# Side-chain swaps in an antibody Fv against a halobacterial HTH protein

The target was an HTH domain-containing protein from Halobacteria.

Target sequence: MPRERNEESGKYTERYPPDTFVTALEELSGAATTQEVADEVGCAYRTAFAKLSELEDAGEITSRTVGNAYLWHPVSAE

Starting Fv, with VH and VL each numbered sequentially: VH: QVQLVQSGAEVAKPGTSVKLSCKASGYNFDHYSYQWVKQRPGQGLEWIGTIIIENGKTGYAQKFQGKATLTADKSSKTVYMHLSSLASEDSAVYYCARQHSFVPTGFNYWGQGTSVTVSS VL: DIVMTQSHLSMSTSLGDPVSITCKASQDIDDYLAWYQQKPGQSPRRLIYSASDRRIGVPDRFTGSGAGTDFTFTISSVQAEDLAVYYCQQVYSLPYTFGGGTKLEIK

The predicted pose of the binder on its target:
């Protein structure tokens, strides 16, 4: 769902379906900064950061610091 | 999985001190700031202070400056709170909690709480 | 310090009914607001962050809205397990102050 559509709708439905942020990482070739994910999803930076952090806490992805940004990527299983 | 495990209950005499601990599990201990929160019986939540693990910097609510001191040990993934000059008003449950250091969204994980009882 | 005010100390509702809890900030905090649920004898649990974003696993009946100084937390259909004290908190600037809490009771 585009960022503008989501904000304007103000709807009470799930703003981000399950897998939204995992799918965004896959679309970005499996690794991306928070800003790149936010742009892909069409959401605020803080939202992307929080959702990616939830995935990391669940063990689905991990991150490392690159300069002043986090680079998010799948847990190495391949 | 993320878990914050706090040290056991404390009973202390007025004028003494106590050091509480909070051991974190999970990845990337250095990415977080750790918070301490006070709750007296039947009362609300009161923020005490924070420690940023990456650089060791601390911040305190004015009420707790001089009362609480926060430290951390990166190797054991443990944060500590030292409470000095204990008085009856320090009797409370103390929670540790964590938040990402640079993107504040609130405290996403909390410890189970440590009860401190100050009795004469 | 930014003062967070929850005007109602308690609210009574019936199972299945909606309820809304308000929170006012003493200054503009943008959307840097979180809502917590604390059940008796338990640690607080963050339900909402950034004013309106739900934590993964939080049921759809919990919603948050607002920005600036006026914020609302709504349970669309209260369940028995929702009996708790609800706190707002600003994370805009130190010290990260909490509201006084609103206790939800069932009639």
């Amino acid at each position: 769902m585009p960022r503008e559509r989501n904000e304007e709708s103000g709807k009470y439905t799930e703003r981000y379906p399950p897998d939204t942020f995992v799918t965004a990482l896959e679309e970005l070739s499996g690794a991306a900064t928070t800003q790149e994910v936010a742009d892909e999803v069409g959401c605020a930076y803080r939202t992307a950061f929080a959702k990616l952090s939830e995935l990391e806490d669940a063990g689905e992805i991990t991150s490392r610091t690159v300069g002043n940004a986090y680079l998010w990527h799948p847990v190495s299983a391949e | 999985q993320v878990q914050l495990v706090q040290s056991g209950a404390e009973v202390a005499k007025p004028g003494t001190s106590v050091k509480l601990s909070c051991k974190a599990s999970g990845y990337n201990f250095d990415h977080y700031s750790y918070q301490w929160v006070k709750q007296r019986p039947g009362q609300g939540l009161e923020w005490i202070g924070t420690i940023i693990i990456e650089n060791g910097k601390t911040g305190y609510a004015q009420k707790f400056q001089g009362k609480a001191t926060l430290t951390a040990d990166k190797s054991s993934k443990t944060v500590y709170m030292h409470l000095s000059s204990l008085a009856s008003e320090d009797s409370a449950v103390y929670y540790c909690a964590r938040q990402h250091s640079f993107v504040p969204t609130g405290f996403n994980y909390w410890g189970q709480g440590t009860s401190v009882t100050v009795s004469s | 310090d930014i003062v967070m005010t929850q005007s109602h100390l308690s609210m009574s509702t019936s199972l299945g009914d909606p309820v809304s809890i308000t929170c006012k900030a003493s200054q503009d905090i943008d959307d840097y607001l979180a809502w917590y649920q604390q059940k008796p004898g338990q640690s607080p649990r963050r339900l909402i962050y950034s004013a309106s974003d739900r934590r993964i696993g939080v049921p759809d009946r919990f919603t948050g809205s607002g920005a600036g100084t006026d914020f609302t937390f709504t349970i669309s259909s209260v369940q028995a397990e929702d009996l708790a004290v609800y706190y707002c908190q600003q994370v805009y600037s130190l010290p990260y102050t909490f509201g006084g809490g609103t206790k939800l009771e069932i009639k």

All structures and binding effects described here come from prediction rather than measurement.

Round 1. VL Y32H replaced a tyrosine in CDR-L1 that packed against target Arg46. The swap was predicted to boost binding, and the variant became the parent. His32 lay against the same arginine, so the contacts did not explain the gain.

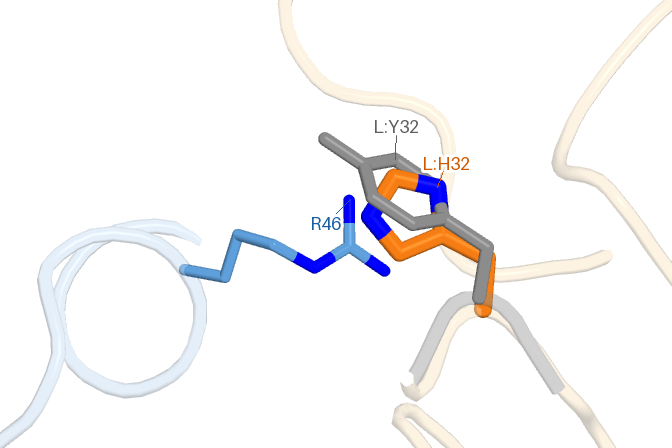
VL Y32H beside target Arg46, with the old side chain gray, the new one orange and target residues blue. Only one of the repeated predictions is pictured each time, with dashes for its possible hydrogen bonds; the text goes by what most predictions agree on, which may be fewer bonds.

Round 2. VH V103T + VH F107M + VL R55A altered a CDR-H3 valine resting on target Phe49, a phenylalanine with no steady target contact, and an arginine grazing target Glu54. The variant was a poorer predicted binder and was dropped. It could not be placed confidently on the target. A hydroxyl may have suited the Phe49 surface poorly, but no swap was tested alone.

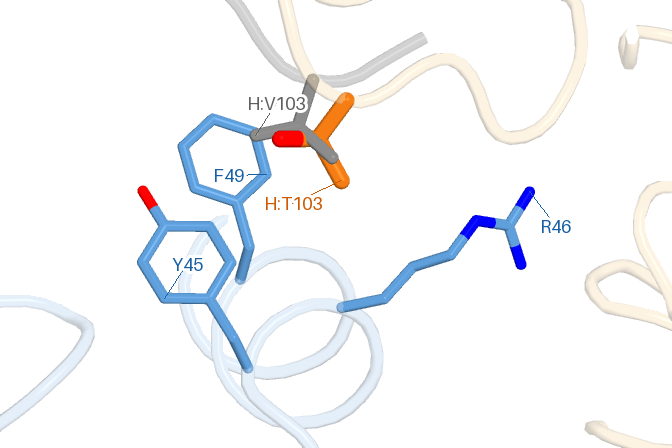
VH V103T with target Tyr45, Arg46 and Phe49.

Round 3. VH Y109D exchanged a CDR-H3 ring that lay against target Asp57. By the model, the Fv was less likely to bind, and the parent stood. Asp109 put one carboxylate near another, probably trading useful packing for repulsion.

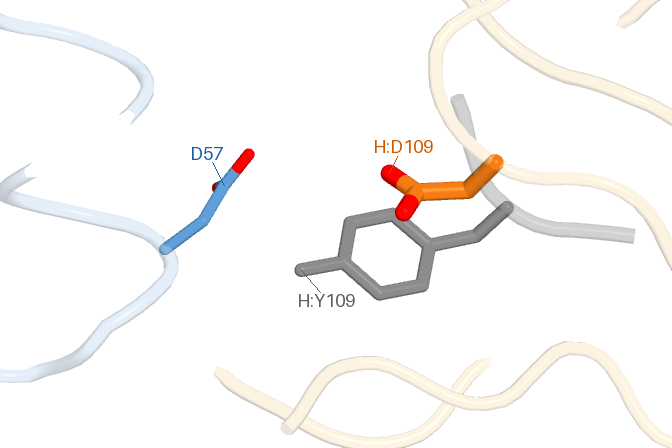
VH Y109D beside target Asp57.

Round 4. VH V103W enlarged the valine that touched target Phe49. The swap was predicted to diminish binding greatly and was discarded. No reliable binding arrangement emerged, perhaps because the indole was too bulky for this spot on the target helix.

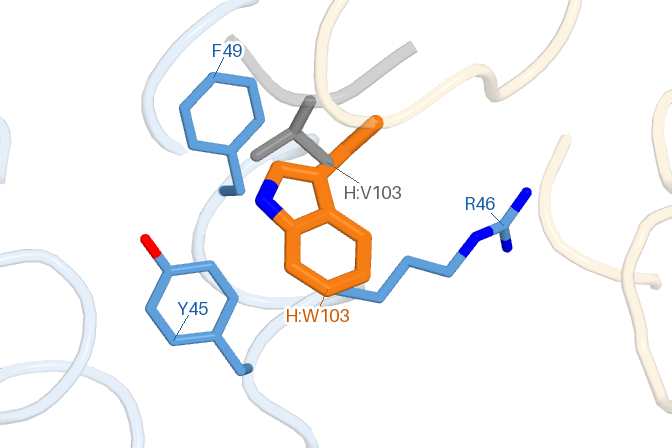
VH V103W with target Tyr45, Arg46 and Phe49.

Round 5. VH R98K changed the CDR-H3 arginine that formed a salt bridge with target Asp57. It was predicted to destabilize the complex, so Arg98 stayed. Lys98 made no steady target contact, and VL Asp53 now sat near the like-charged target Glu14. Positive charge alone seemed insufficient; the bridge probably needed arginine's reach and broad guanidinium group.

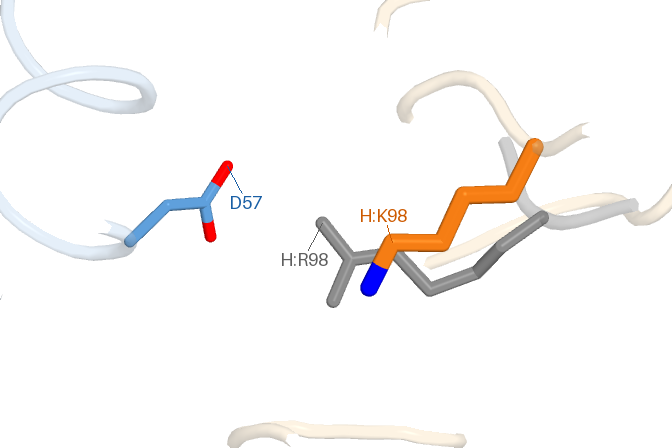
VH R98K near target Asp57.

Round 6. VH H31R + VH N108D + VL R54V changed a histidine that packed against and hydrogen-bonded to target Tyr70, an asparagine grazing target Asp57, and an arginine with a backbone hydrogen bond to target Lys51. The result was a better predicted binder and the new parent. Arg31 kept both Tyr70 contacts, adding a salt bridge to target Glu56 and a hydrogen bond to target Ser63. Val54 kept the backbone bond and packed on target Arg15, while nearby VL residues gained backbone bonds with target Glu14 and Arg15. Together these gains apparently outweighed placing Asp108 near Asp57 and losing the contacts of VH Asn28 and Tyr109, though no single swap could be credited.

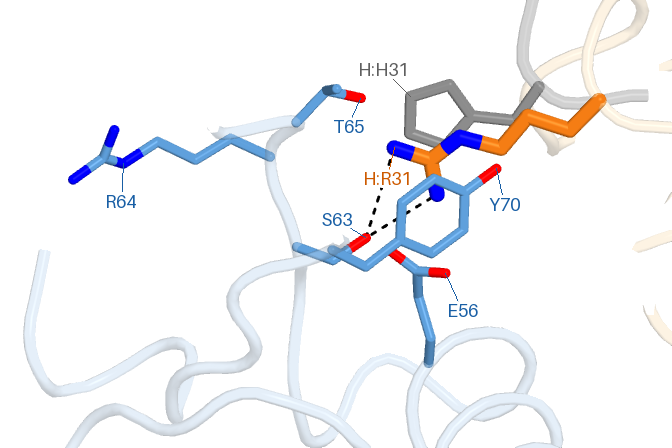
VH H31R with target Glu56, Ser63 and Tyr70.

Round 7. VL S52K replaced a CDR-L2 serine that touched target Thr13 and hydrogen-bonded to the backbone of target Tyr12 and Glu14. Predicted binding was about unchanged, and the parent was retained. Lys52 packed on Glu14 and preserved the backbone-to-backbone bond, which suggested that the main chain mattered more here than the side chain.

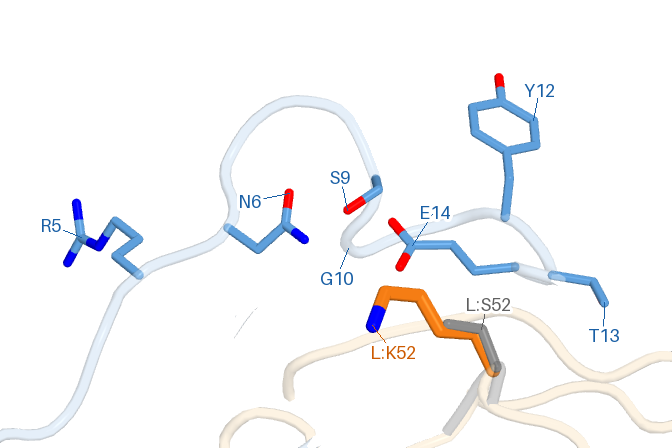
VL S52K with target Tyr12, Thr13 and Glu14.

Round 8. VL D53N neutralized an aspartate that packed against and hydrogen-bonded to target Thr47. The swap was predicted to diminish binding and was not kept. Asn53 still bonded to Thr47 and now touched target Glu14, but VL Val58 lost its backbone bond to target Arg15. The amide may have been a weaker acceptor for the threonine hydroxyl.

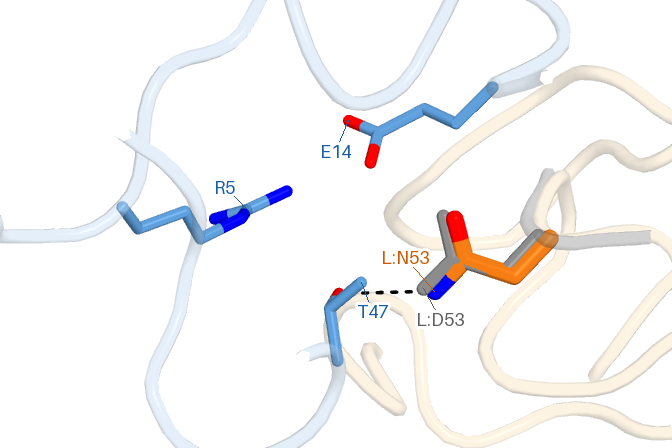
VL D53N with target Arg5, Glu14 and Thr47.

Round 9. VH V103I + VH P104G + VL H32Y altered three residues around target Arg46: the valine packed on it and on target Phe49, the proline made a backbone bond to it, and the histidine lay against it. The model judged the variant less likely to bind, and it was set aside. Ile103 touched only Phe49, while Gly104 and Tyr32 preserved their predecessors' contacts. Glycine may have loosened the loop, and the gain of round 1 had been reversed, but the effects could not be separated.

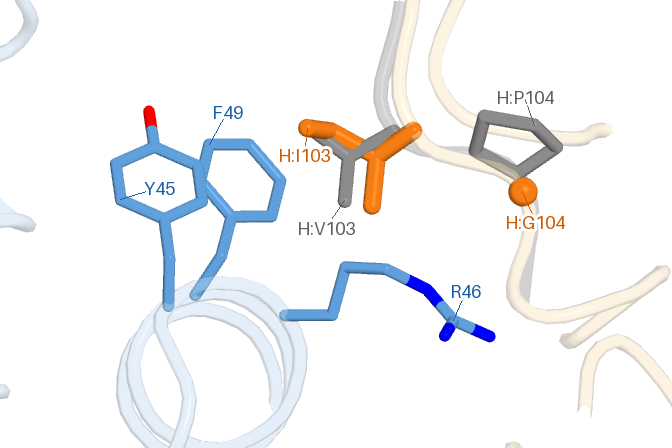
VH V103I + VH P104G with target Tyr45, Arg46 and Phe49.

Round 10. VH F102G + VH V103I + VL R55A changed a ring packed against target Phe49 and Tyr70, the valine on target Arg46 and Phe49, and an arginine brushing target Lys51 and Glu54. The combination was predicted to destabilize the complex, leaving the parent in place. Ile103 additionally reached target Tyr45 and Ala55 still grazed Glu54, but Gly102 made no steady contact. Lost aromatic packing was a plausible cause.

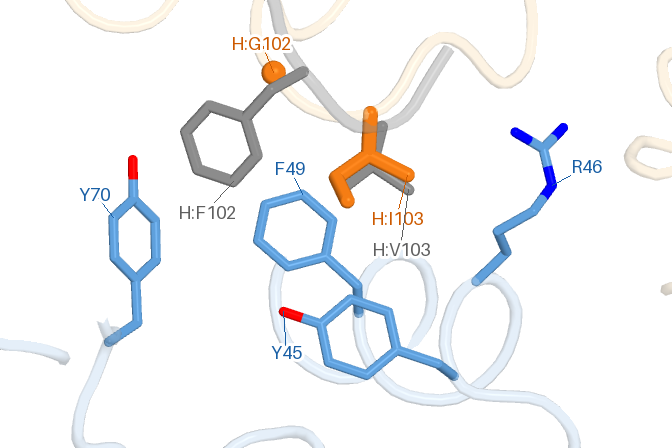
VH F102G + VH V103I with target Tyr45, Arg46, Phe49 and Tyr70.

Round 11. VH F102R replaced that same ring on target Phe49 and Tyr70. Predicted to boost binding, it was carried forward. Arg102 still packed on Tyr70 and hydrogen-bonded to the backbone of target Asn68, while VL Asp31 and Ser50 picked up target Lys11. Arginine probably suited the site because it could both lie against a ring and donate a hydrogen bond.

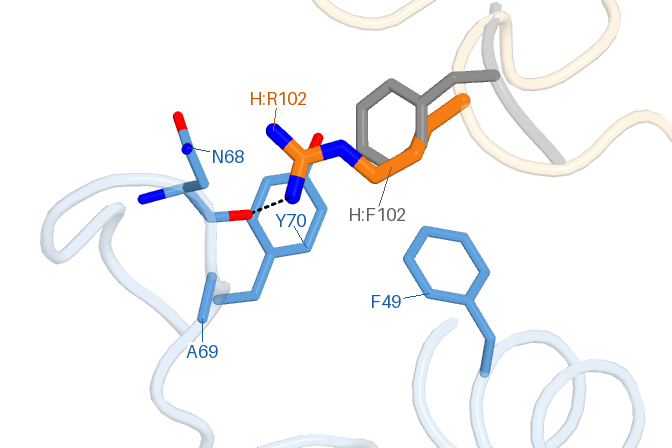
VH F102R with target Phe49, Asn68 and Tyr70.

Round 12. VH K57D reversed a CDR-H2 charge that had no steady target contact. The model saw essentially no change in binding, and the swap was not adopted. Asp57 of VH made no steady contact either. The VL contacts with target Lys11 disappeared, suggesting that they had contributed little.

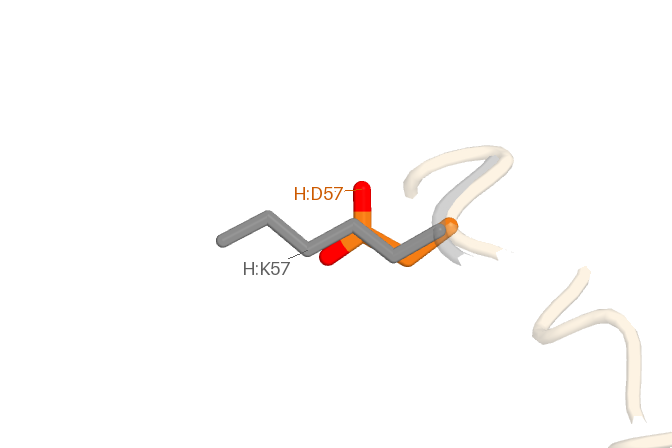
VH K57D, with no target residue close enough to be drawn.

Round 13. VH I52T + VH D108S changed an isoleucine without steady target contact and the aspartate lying near target Asp57. The pair was predicted to stabilize the complex and passed into the parent. Neither new residue held a steady contact, and the VL contacts with target Lys11 were again lost. Relief of charge repulsion at Asp57 was the likeliest reason, although Thr52 could have helped indirectly.

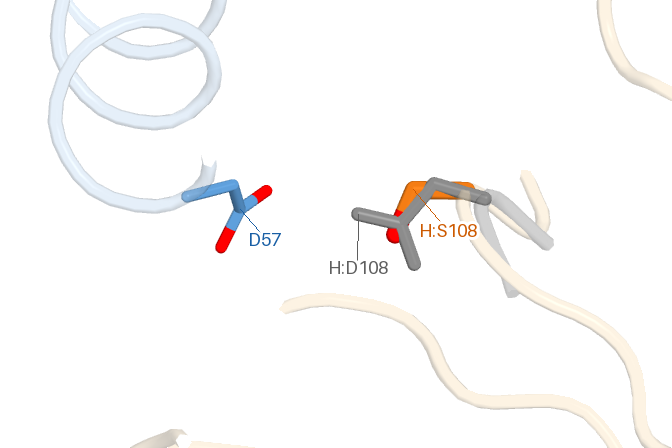
VH D108S near target Asp57.

Round 14. VL V54W enlarged the valine that packed on target Arg15 and made a backbone bond to target Lys51. This gave a poorer predicted binder, and valine was kept. Trp54 preserved both contacts, but the Fv shifted on the target and VL Tyr49 lost its hydrogen bond to target Glu54. The indole may have fitted only by displacing the interface.

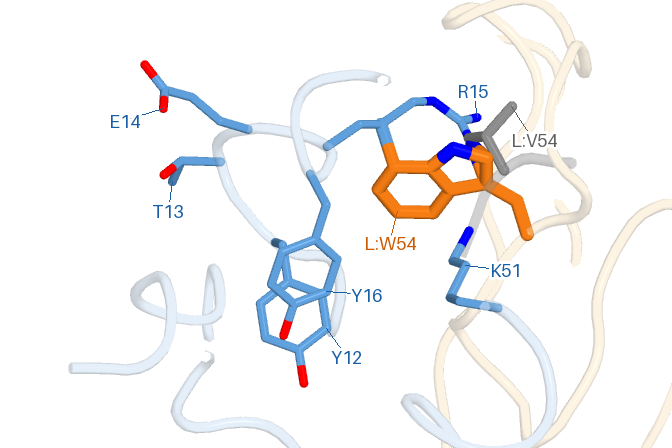
VL V54W with target Arg15 and Lys51.

Round 15. VH Y32K replaced a CDR-H1 tyrosine that only skimmed target Asp57. The variant was far less likely to bind, by the model, and was dropped. Lys32 formed no salt bridge, and neighboring VH Arg31 lost its bridge to target Glu56. New contacts elsewhere, including a bridge from VL Arg46 to target Glu54, did not compensate. The ring may have supported the loop that positioned Arg31.

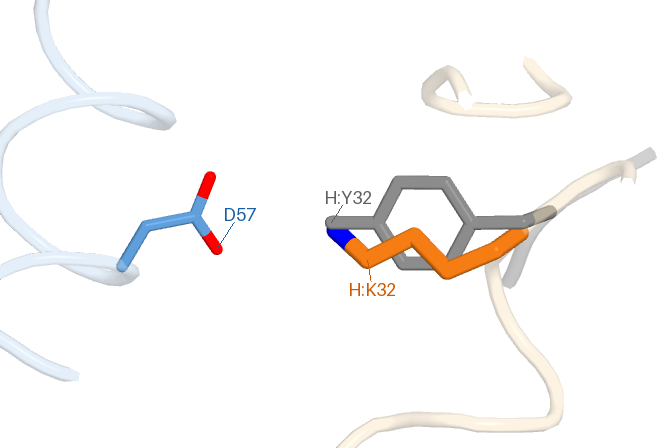
VH Y32K near target Asp57.

Round 16. VH R98N + VL S52H + VL D53S changed the arginine bridged to target Asp57, a serine now just brushing target Tyr12 to Glu14, and the aspartate bonded to target Thr47. The set was predicted to destabilize the complex severely and went no further. Asn98 had no steady contact, Ser53 bonded to Glu14 instead of Thr47, and His52 packed on Tyr12 and Glu14. VH Tyr32 and Tyr109 gained hydrogen bonds to Asp57, apparently poor substitutes for the salt bridge. The result agreed with rounds 5 and 8.

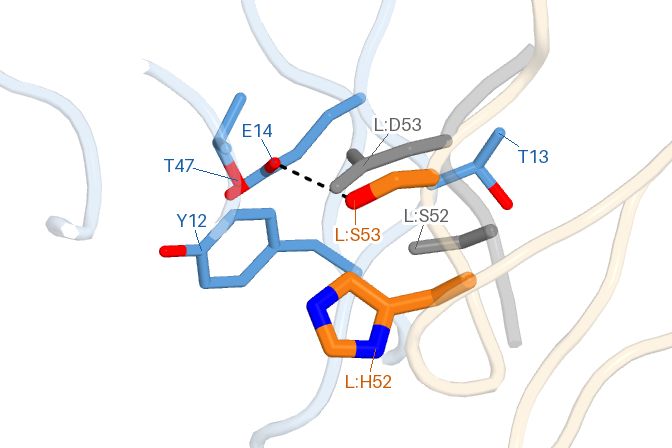
VL S52H + VL D53S with target Tyr12, Glu14 and Thr47.

Round 17. VH R102K + VL Y49F + VL D53R altered the arginine contacting target Asn68 and Tyr70, a framework tyrosine that packed on target Ala50 and Glu54 and hydrogen-bonded to the latter, and the aspartate on target Thr47. A much poorer predicted binder resulted, and the parent stood. The model found no dependable placement. Each swap changed a hydrogen-bonding group, so any or all could have been responsible.

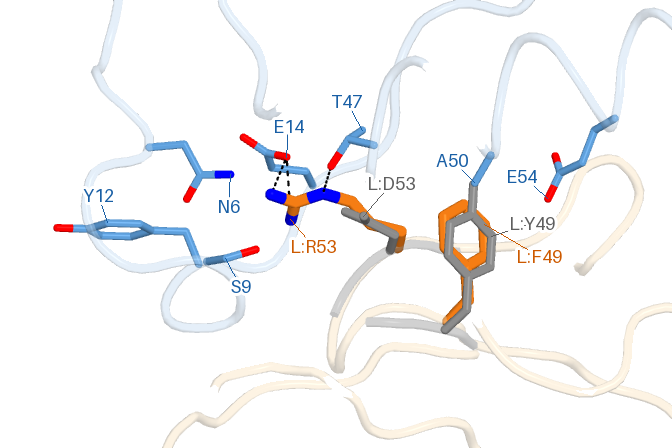
VL Y49F + VL D53R with target Thr47, Ala50 and Glu54.

Round 18. VH Y109V + VL R55F exchanged the tyrosine lying against target Asp57 and the arginine grazing target Glu54. The pair was predicted to diminish binding and was not adopted. Phe55 packed on Glu54, but Val109 had no steady contact. As in round 3, losing the ring probably hurt, though removing a positive charge near Glu54 may also have counted.

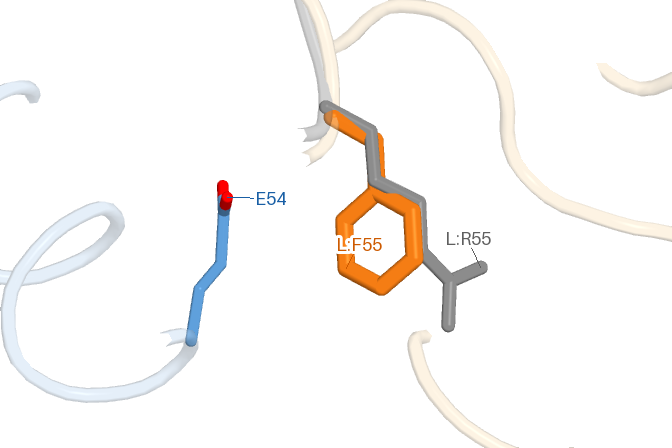
VL R55F beside target Glu54.

The best design was the parent from round 13, a far better predicted binder than the start, with a confidently modelled interface. It carried VH H31R + VH I52T + VH F102R + VH N108S + VL Y32H + VL R54V.

Final sequence: VH: QVQLVQSGAEVAKPGTSVKLSCKASGYNFDRYSYQWVKQRPGQGLEWIGTITIENGKTGYAQKFQGKATLTADKSSKTVYMHLSSLASEDSAVYYCARQHSRVPTGFSYWGQGTSVTVSS VL: DIVMTQSHLSMSTSLGDPVSITCKASQDIDDHLAWYQQKPGQSPRRLIYSASDVRIGVPDRFTGSGAGTDFTFTISSVQAEDLAVYYCQQVYSLPYTFGGGTKLEIK

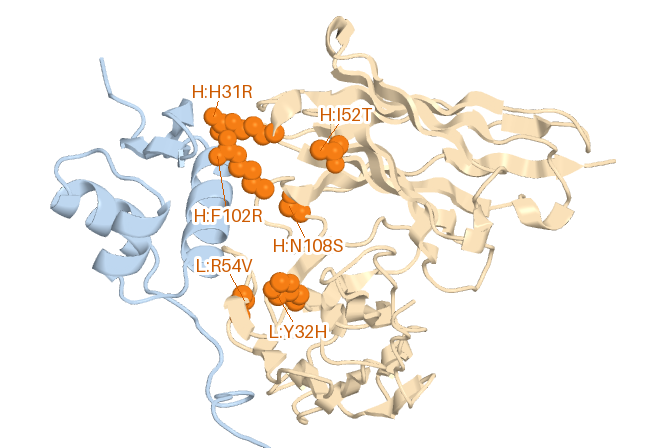
The final complex, with the target pale blue, the Fv pale orange and side chains that differ from the start as orange spheres.

The predictions favored arginines facing the target's acidic helix and its neighboring strands: VH Arg98 at Asp57, VH Arg31 at Glu56, Ser63 and Tyr70, and VH Arg102 at Tyr70 and the Asn68 backbone. They also favored tyrosines at VH 109, against target Asp57, and at VH 32, beside Arg31. Around target Arg46 and Phe49, the best model had a compact valine at VH 103, histidine at VL 32 and a salt bridge from VL Asp31 to Arg46. Target Thr47 was best met by VL Asp53, and target Glu54 was held by VL Tyr49. A small VL Val54 lay against target Arg15, with the VL framework making backbone bonds to target Thr13 and Arg15.

The predictions argued against carboxylates near target Asp57, lysine in place of VH Arg98 or Tyr32, tryptophan at VH 103 or VL 54, and loss of the acid at VL 53. Lysine at VL 52 and a charge reversal at VH 57 made little predicted difference.